# Mutations in an antibody Fv directed at a LysR-type helix-turn-helix protein

The site on the HTH lysR-type domain-containing protein from Clostridiales bacterium posed a problem of mixed chemistry. Its helices and loops set small alanines and serines among charged and aromatic side chains, so a binder had to cover nonpolar patches while compensating polar groups for the water they lost.

Target sequence: MELEQLRHFTAAAEAGSFSAAARSLYISHSTICRSVSALEEELGVRLFERSSRDFRLTEAGEALLPQAQSLLDAAEKIKDGMKNARPAN

Starting antibody Fv: VH: QVQLQQSGPELVRPGVSVKISCKGSGYTFKKDELHWVKQSHAKSLEWIGVFYVGLDKANYNQKFKGRATMTVDKSSSTAYMELARLTSEDSAIYYCARLVYGYDDGIPGYYWGQGTSVTVSS VL: DIVLTQSPASLAVSLGQRATISCRASESLLDADINFLNWFQQKPGQPPKLLISAASNLQSGVPARFIGSGSGTDFSLNIHPVEEDDTAMYFCQQLLRNTSTFGGGTKLEIK

A model of the two together, with the target as the first chain:
């Protein structure tokens, strides 16, 4: 499981679409879709509803999201600490 | 049907700023994409940028970066676009547009405001 | 930025005949199986209205006589049969990357 996969999952969940997440992250639509699919395969669960007309998380996706956000936030705090607490711009 | 209501016409002098509002009717902005588009008198459409509400993040057309500022007030369901240092070339109709996707990204809900006329003249 | 070139700039078509509008992209808009190209109709005094997404997906409430086709860099919008209500400007738009662009527009008139 890679931090970048969690970053892609979280961005898609927060943006409300794979296309919006991809554009905001300056990556291709296919890249984010493959990254999330690889995460789903590793975890053995679906994170997004496949047959929904609305963009929705599964129960597993809803459970993962706050944990992924917390882990990504911790990673950012580690990086900021190594910069001697310089403000992020 | 989703309605986006934009603020009224603006007649301004060169060098000032204008701030255009775009209010969602009957719903709250959550995970929407809010796009801003300029339509000149030659009828051409020019993309200004997008605000990703769920990400609280904006992407700008380089041509407008530094002059245009897009914001969203979620509590009032209102998007704003402010354009600074206006010249006569900025005289145009300005649109907001809301994009909402389902899972497969192929068939968006895509809704436009009625447009806001901005005239820059002496 | 990806340049979208529409042709013709204007056309006049007899009622009941076929109108064909071309949009050519400076780079491929295809990402896996999806073409990130939209078609809009704009009638005088109105905002644009989405007709077709992803090159060929007809929007709800849009008549089936509007047909989008093409892939990669070459796209077309066909209107057959053309009706009086079709008098409008037509635009293509790409949403492939972090910025978006529009074609120059095509004016359709019914003669």
């Amino acid at each position: 499981m890679e931090l970048e996969q969690l970053r892609h999952f979280t961005a898609a969940a927060e943006a409300g679409s794979f296309s919006a997440a991809a554009r905001s992250l300056y990556i291709s639509h296919s890249t984010i879709c493959r990254s999330v699919s690889a995460l789903e395969e590793e975890l053995g669960v679906r994170l997004f509803e496949r047959s929904s007309r609305d963009f929705r998380l599964t129960e597993a996706g809803e459970a993962l999201l706050p944990q992924a956000q917390s882990l990504l936030d911790a990673a950012e705090k580690i990086k900021d600490g190594m910069k001697n607490a310089r403000p992020a711009n | 049907q989703v309605q986006l209501q934009q603020s009224g016409p603006e007649l301004v002098r060169p060098g000032v700023s204008v701030k255009i509002s775009c209010k969602g009717s009957g719903y709250t902005f959550k995970k929407d994409e809010l796009h801003w588009v300029k339509q000149s008198h030659a009828k051409s459409l020019e993309w200004i940028g997008v605000f990703y509400v769920g990400l609280d993040k904006a992407n700008y057309n380089q041509k407008f970066k530094g002059r245009a500022t897009m914001t969203v007030d979620k509590s009032s369901s209102t998007a704003y676009m402010e354009l600074a240092r206006l010249t006569s070339e900025d005289s145009a109709i300005y649109y907001c547009a809301r994009l909402v996707y389902g899972y497969d990204d192929g068939i968006p809900g895509y809704y436009w405001g009625q447009g806001t006329s901005v005239t820059v003249s002496s | 930025d990806i340049v979208l070139t529409q042709s013709p700039a204007s056309l006049a078509v007899s009622l009941g005949q076929r109108a064909t509008i071309s949009c050519r992209a400076s780079e491929s808009l295809l990402d896996a199986d999806i073409n990130f190209l939209n078609w809009f109709q704009q009638k005088p005094g109105q905002p644009p209205k989405l007709l077709i997404s992803a090159a060929s997906n007809l929007q709800s409430g849009v008549p089936a006589r509007f047909i989008g086709s093409g892939s990669g860099t070459d796209f077309s919008l066909n209107i057959h049969p053309v009706e009086e209500d079709d008098t409008a400007m037509y635009f293509c738009q790409q949403l492939l990357r972090n910025t978006s662009t529009f074609g120059g527009g095509t004016k359709l008139e019914i003669k």

Residues were numbered sequentially along each chain, not by an antibody scheme. In each round a script mutated the working design, meaning the best one found so far. Every structure, gain, loss and tie described here was a computational estimate rather than a measurement.

Round 1. Heavy-chain G54->I, in CDR-H2, underperformed the starting design in silico. The glycine had only grazed target E14, and the variant could not be placed reliably on the target. A branched side chain may have lacked room or strained the loop. The mutation was dropped.

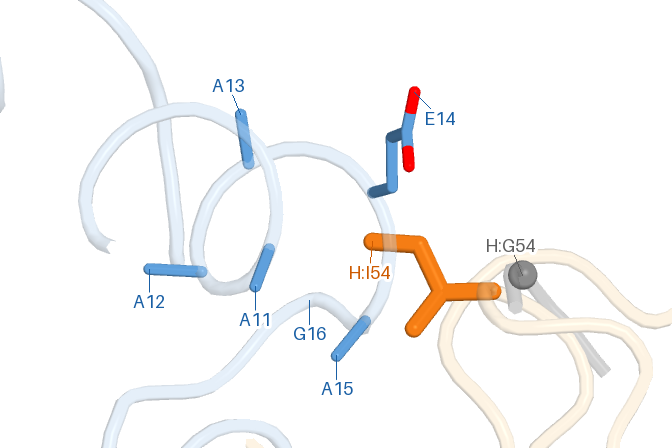
Heavy-chain G54->I overlaid on the earlier pose near target A13, E14 and A15, with the old side chain gray, the new one orange and target residues blue. In every panel, a dashed line is a polar contact in that particular model; a bond that most other predictions lack is treated as absent in the text.

Round 2. Heavy-chain E33->I, Y101->Q and D105->Y were together predicted to destabilize the complex greatly. In CDR-H1, E33 had formed a salt bridge with target R23. In CDR-H3, Y101 had rested against target S17, while D105 had hydrogen-bonded to target S19 and H29. No dependable binding geometry emerged, and the set was discarded. Loss of the acidic groups was a plausible cause, though no mutation was isolated.

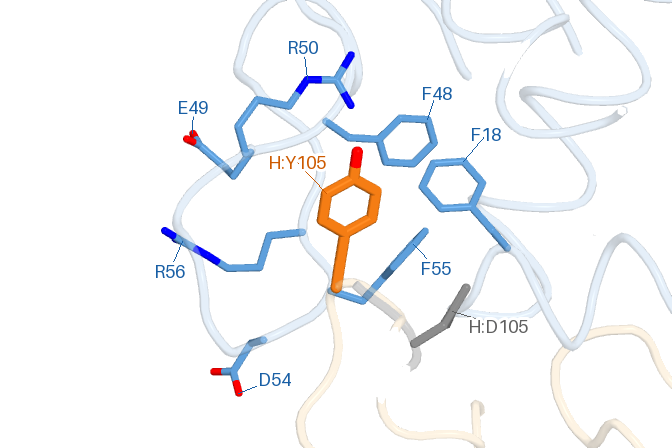
Heavy-chain D105->Y overlaid on the earlier pose, with target F18, F48, R50 and F55.

Round 3. Heavy-chain L55->V and D105->R, with light-chain N98->D, underperformed by a wide margin in silico. Heavy-chain L55 had covered target E14 and A15, and light-chain N98 had leaned on target Y26. The variant's placement was uncertain, but a long, positive arginine seemed a poor substitute for an aspartate accepting hydrogen bonds at target S19. The starting design stayed.

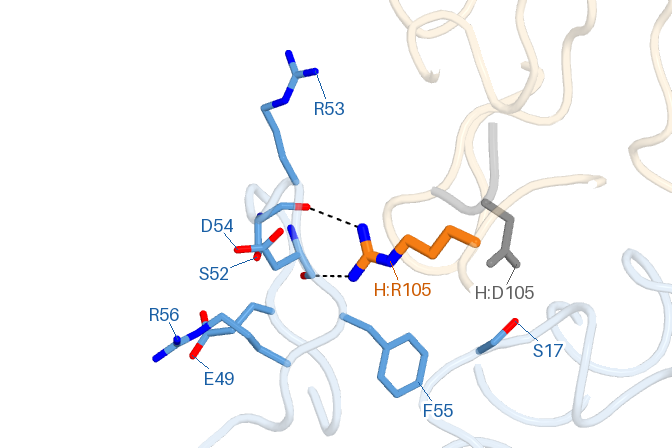
Heavy-chain D105->R with target S17, E49, R53, D54 and F55.

Round 4. Heavy-chain Y101->V alone was predicted to destabilize the complex severely and was rejected. The tyrosine had lain against target S17, and no trustworthy model showed what replaced that contact. Valine, short and branched close to the backbone, may have failed to reach the target or altered the shape of CDR-H3.

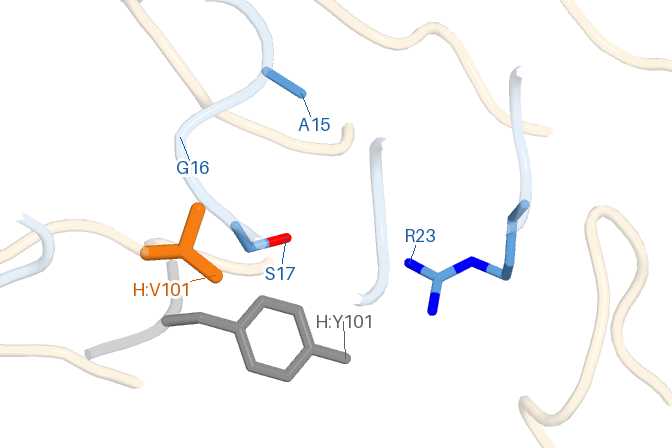
Heavy-chain Y101->V overlaid on the earlier pose, with target G16, S17 and R23.

Round 5. Heavy-chain L34->I and P108->Y, with light-chain A32->D, outperformed the starting design in silico. Heavy-chain Y108 reached target R53, where proline had made no lasting contact, and light-chain D32 settled against target S30, which alanine had only brushed. Heavy-chain position 34 stayed out of the interface, while heavy-chain Y101 gained a hydrogen bond to target R23. The added coverage probably helped, but this round could not apportion credit. All three mutations entered the working design.

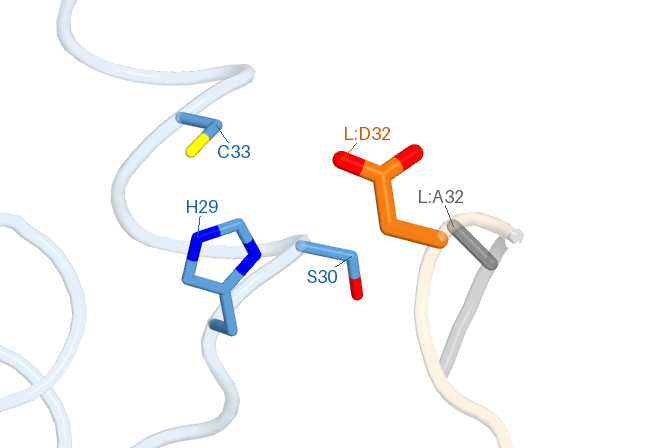
Light-chain A32->D with target H29, S30 and C33.

Round 6. Heavy-chain Y101->L was predicted to stabilize the complex greatly and was carried forward. Leucine kept the contact with target S17 but gave up tyrosine's contact with target S19 and its hydrogen bond to target R23, so the contacts alone did not explain the gain. Leucine may have fitted more comfortably than an aromatic ring while offering reach that valine, tried in the starting background, lacked.

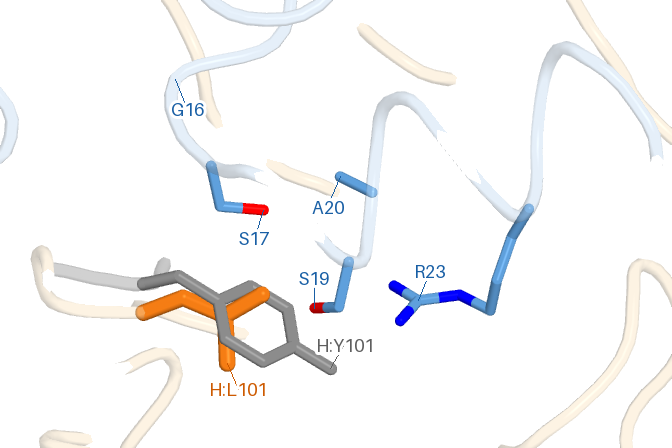
Heavy-chain Y101->L with target S17, S19, A20 and R23.

Round 7. Heavy-chain L101->Y and Y108->T, with light-chain D32->A, underperformed the working design in silico and were not kept. Heavy-chain Y101 recovered its hydrogen bond to target R23, and heavy-chain D105 gained contacts with target S17 and F18. However, the threonine scarcely reached target R53, and the alanine scarcely reached target S30. The extra hydrogen bonding apparently did not repay the loss of leucine and of this packing.

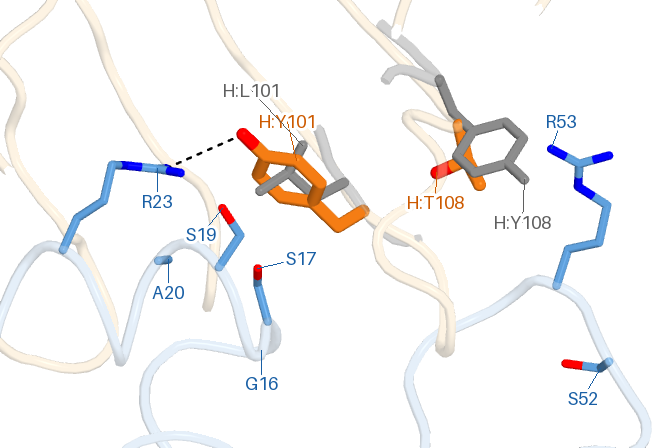
Heavy-chain L101->Y and Y108->T with target S17, S19, R23 and R53.

Round 8. Heavy-chain K31->F, E33->I and L55->F were predicted to destabilize the complex sharply. K31 had hydrogen-bonded to the backbone of target A13, E33 had paired with target R23, and L55 had nestled against target A11, E14 and A15. The variant had no reliable pose and was set aside. Its hydrophobic side chains could not reproduce the salt bridge, and the rings may have crowded the target helix.

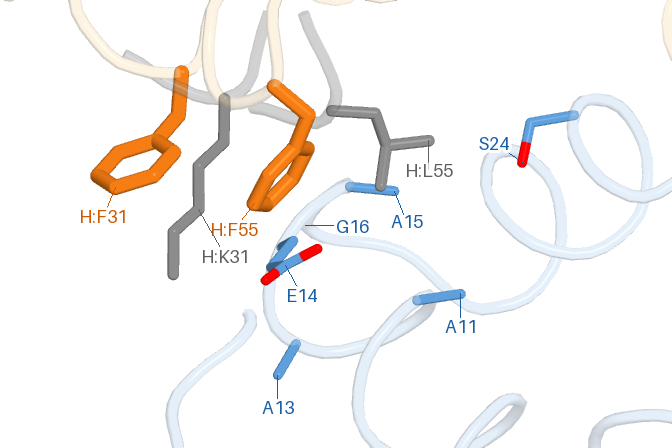
Heavy-chain L55->F and K31->F overlaid on the earlier pose, with target A11, A13, E14 and A15.

Round 9. A variant with heavy-chain K31->V, E33->Y and Y103->V underperformed heavily in silico. Besides replacing the partners of target A13 and R23, it removed a tyrosine that had packed against target F18, F48, R50 and F55 and hydrogen-bonded to R50. Valine was unlikely to span that patch, although the new contacts could not be established. The working design was retained.

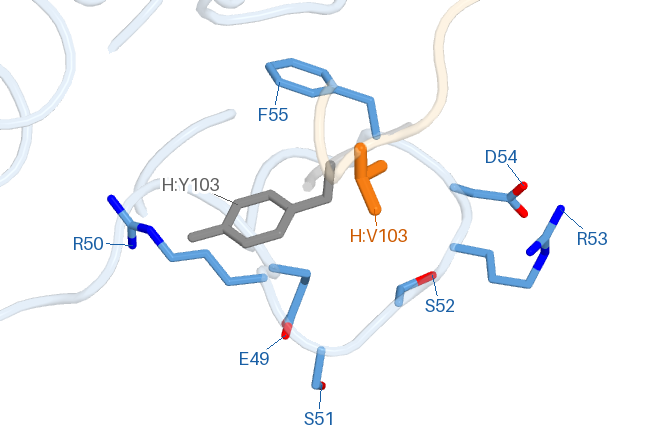
Heavy-chain Y103->V with target R50, S52, R53 and F55.

Round 10. Light-chain D31->F, in CDR-L1, was predicted to destabilize the complex greatly and was discarded. The aspartate had hydrogen-bonded to the backbone of target H29 and S30 and to the S30 side chain. A phenyl ring offers no equivalent acceptor, so those target groups probably lost their partner, though the variant's position remained unresolved.

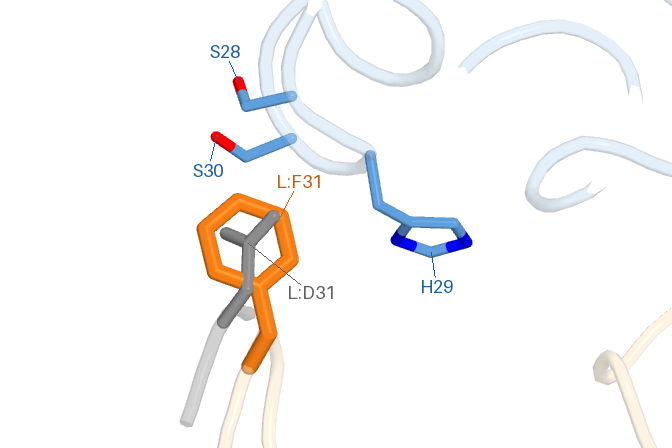
Light-chain D31->F with target S28, H29 and S30.

Round 11. Heavy-chain Y110->F, in CDR-H3, roughly matched the working design in silico. Neither residue engaged the target consistently, which suggested that the hydroxyl mattered little to the interface. The tyrosine stayed.

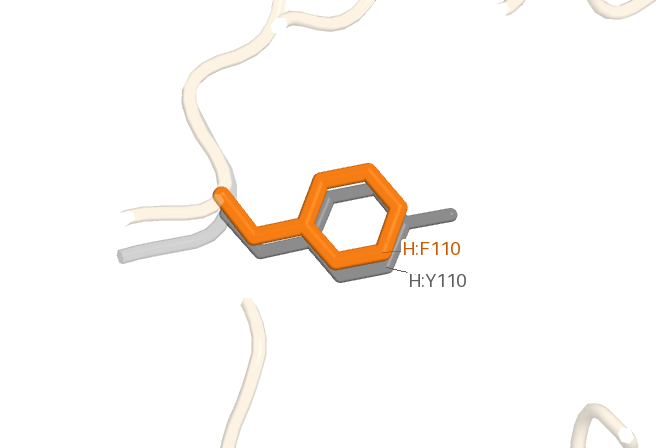
Heavy-chain Y110->F, with no target residue near enough to draw.

Round 12. With heavy-chain G106->V, the predicted stability of the complex was essentially unchanged. Although next to heavy-chain D105, this position made no persistent target contact with either residue, and the loop apparently had room for valine. The glycine was kept.

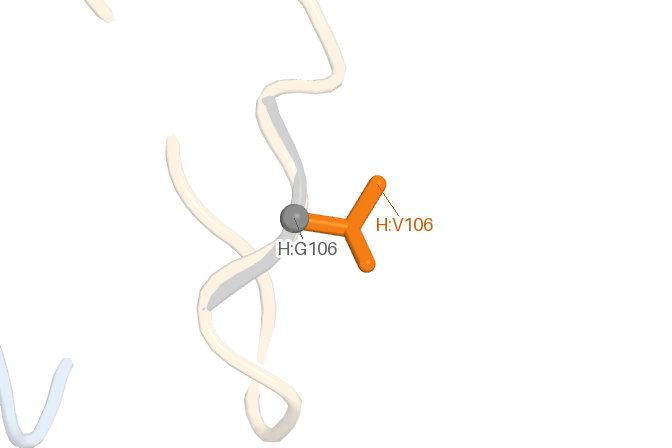
Heavy-chain G106->V, with no target residue within drawing range.

Round 13. Heavy-chain Y103->W and Y108->V, with light-chain D31->S, underperformed severely in silico. Tryptophan retained contact with target R50 and F55 and gained hydrogen bonds to the backbone of target S52 and R53, but it lost target F18, F48 and the hydrogen bond to R50. Valine only skimmed target R53. Serine bonded to target H29 without reproducing aspartate's hold on the backbone of H29 and S30. Any of these losses could have contributed, and the set was rejected.

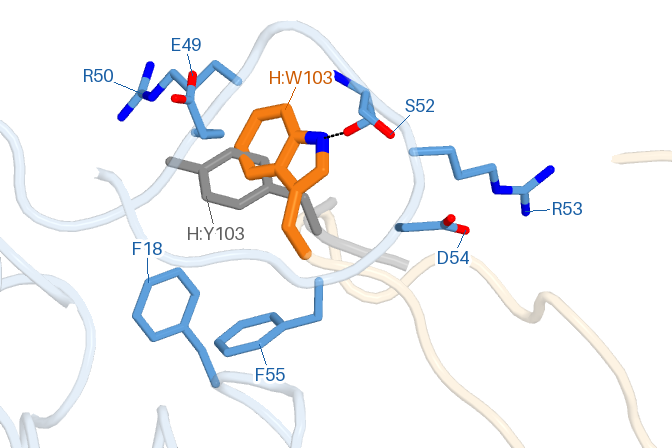
Heavy-chain Y103->W with target F18, R50, S52, R53 and F55.

Round 14. Heavy-chain D105->E, with light-chain D31->R and F36->H, was predicted to destabilize the complex greatly. Glutamate preserved the hydrogen bonds to target H29 and the backbone of target F18 and S19, though not to the S19 side chain. Arginine lost the bonds to target H29 and S30, and histidine lost phenylalanine's packing against target H29. The light-chain mutations therefore seemed the likelier cause, in keeping with round 10. None of the three was adopted.

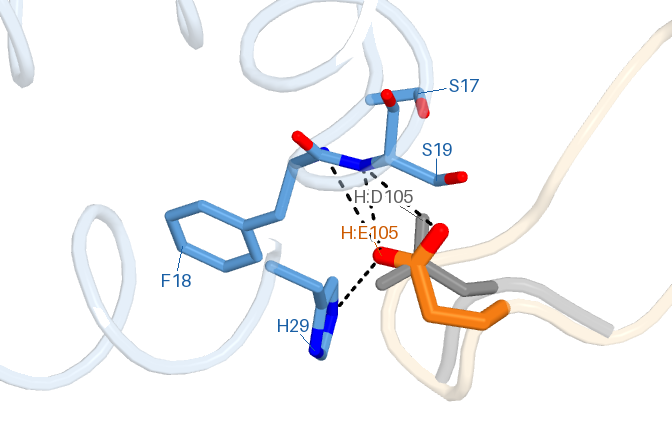
Heavy-chain D105->E with target S17, F18, S19 and H29.

Round 15. Heavy-chain Y108->P, a return to the starting residue, underperformed by a large margin in silico. Contact with target R53 disappeared. In addition, heavy-chain Y103 stopped packing against target R50, and heavy-chain D105 lost its hydrogen bonds to target H29 and the S19 backbone. This reversal isolated one mutation from round 5 and suggested that tyrosine, which was retained, also supported the arrangement of CDR-H3.

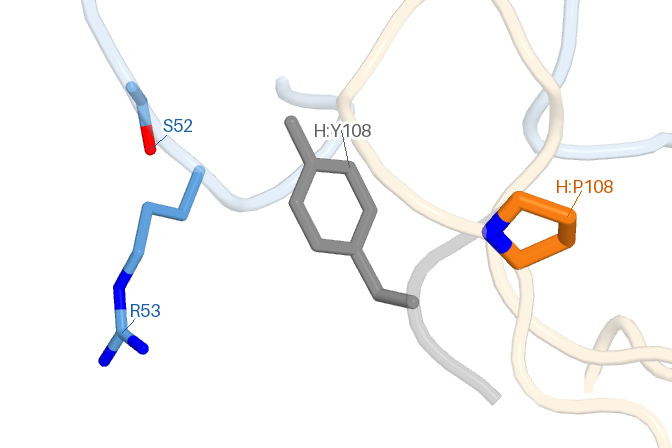
Heavy-chain Y108->P with target S52 and R53.

Round 16. Heavy-chain L55->V and L101->Q, with light-chain L96->W, were predicted to destabilize the complex. The shorter valine kept target E14 and A15 but lost A11. Glutamine exchanged packing against target S17 for glancing contacts, while tryptophan, like the leucine before it, hardly met target R23. Looser packing at the heavy-chain positions was a reasonable explanation, and the working design stood.

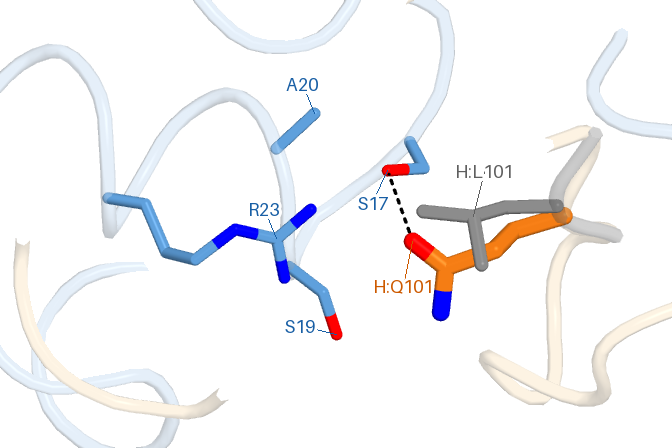
Heavy-chain L101->Q with target S17, S19, A20 and R23.

Round 17. Light-chain T99->P, in CDR-L3, outperformed the working design in silico and was adopted. Neither residue held a steady target contact, but neighbouring light-chain N98 gained a hydrogen bond to the backbone of target R23, and heavy-chain K31 gained packing against target E14 and A15. In exchange, heavy-chain E33 lost contact with target A20, and heavy-chain N59 and D105 lost hydrogen bonds to the target R23 backbone and S19, respectively. Proline may have acted indirectly by restricting the loop to a favorable shape.

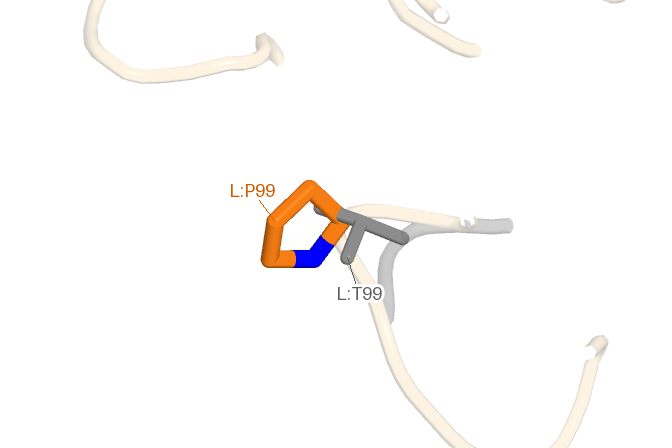
Light-chain T99->P, with no target residue close enough to appear.

Round 18. Heavy-chain D105->N was about neutral in silico. Asparagine kept the packing against target S19 and the hydrogen bonds to its backbone and to target H29, although light-chain D32 lost a bond to the backbone of target S30. Size and hydrogen bonding thus appeared to matter more here than charge. The aspartate remained.

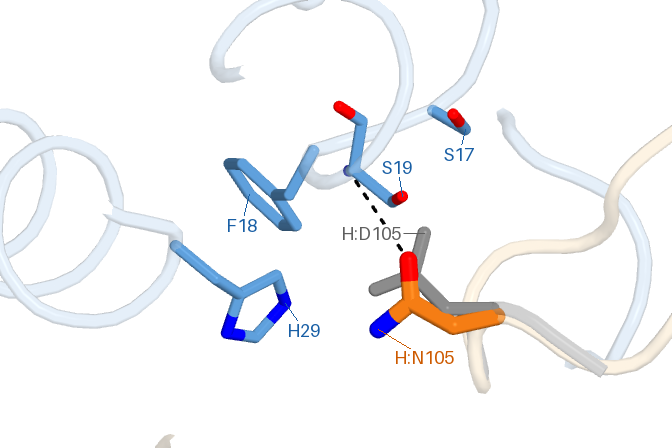
Heavy-chain D105->N with target S17, F18, S19 and H29.

The best design overall came from round 17 and carried heavy-chain L34->I, Y101->L and P108->Y with light-chain A32->D and T99->P. It far outperformed the starting design in silico, and its interface was predicted with confidence.

Final sequence: VH: QVQLQQSGPELVRPGVSVKISCKGSGYTFKKDEIHWVKQSHAKSLEWIGVFYVGLDKANYNQKFKGRATMTVDKSSSTAYMELARLTSEDSAIYYCARLVLGYDDGIYGYYWGQGTSVTVSS VL: DIVLTQSPASLAVSLGQRATISCRASESLLDDDINFLNWFQQKPGQPPKLLISAASNLQSGVPARFIGSGSGTDFSLNIHPVEEDDTAMYFCQQLLRNPSTFGGGTKLEIK

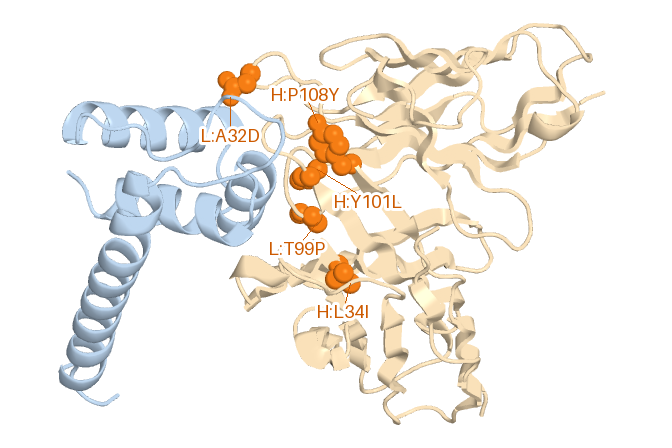
The whole final complex, with the target pale blue, the binder pale orange and side chains that differ from the start shown as orange spheres.

Against this target, the predictions favored compact hydrogen-bonding side chains facing exposed backbone: aspartate at light-chain 31 for target H29 and S30, and aspartate or asparagine at heavy-chain 105 for target S19 and the H29 side chain. They also favored leucine at heavy-chain 101 against target S17, tyrosine at heavy-chain 108 against target R53, and proline at light-chain 99, probably for loop shape.

Other preferences rested on contacts and combined mutations and were less certain. These included heavy-chain Y103 against target F18, R50 and F55, heavy-chain E33 opposite target R23, heavy-chain K31 and L55 around target A13 to A15, and light-chain D32 and F36 beside target H29. Heavy-chain Y52 and K57 engaged the region around target S24 but were never varied.

The predictions argued most directly against isoleucine at heavy-chain 54, valine at heavy-chain 101, proline at heavy-chain 108 and phenylalanine at light-chain 31. Overall, they favored keeping the short polar anchors, avoiding bulky replacements for them, and adding well-fitted packing around them.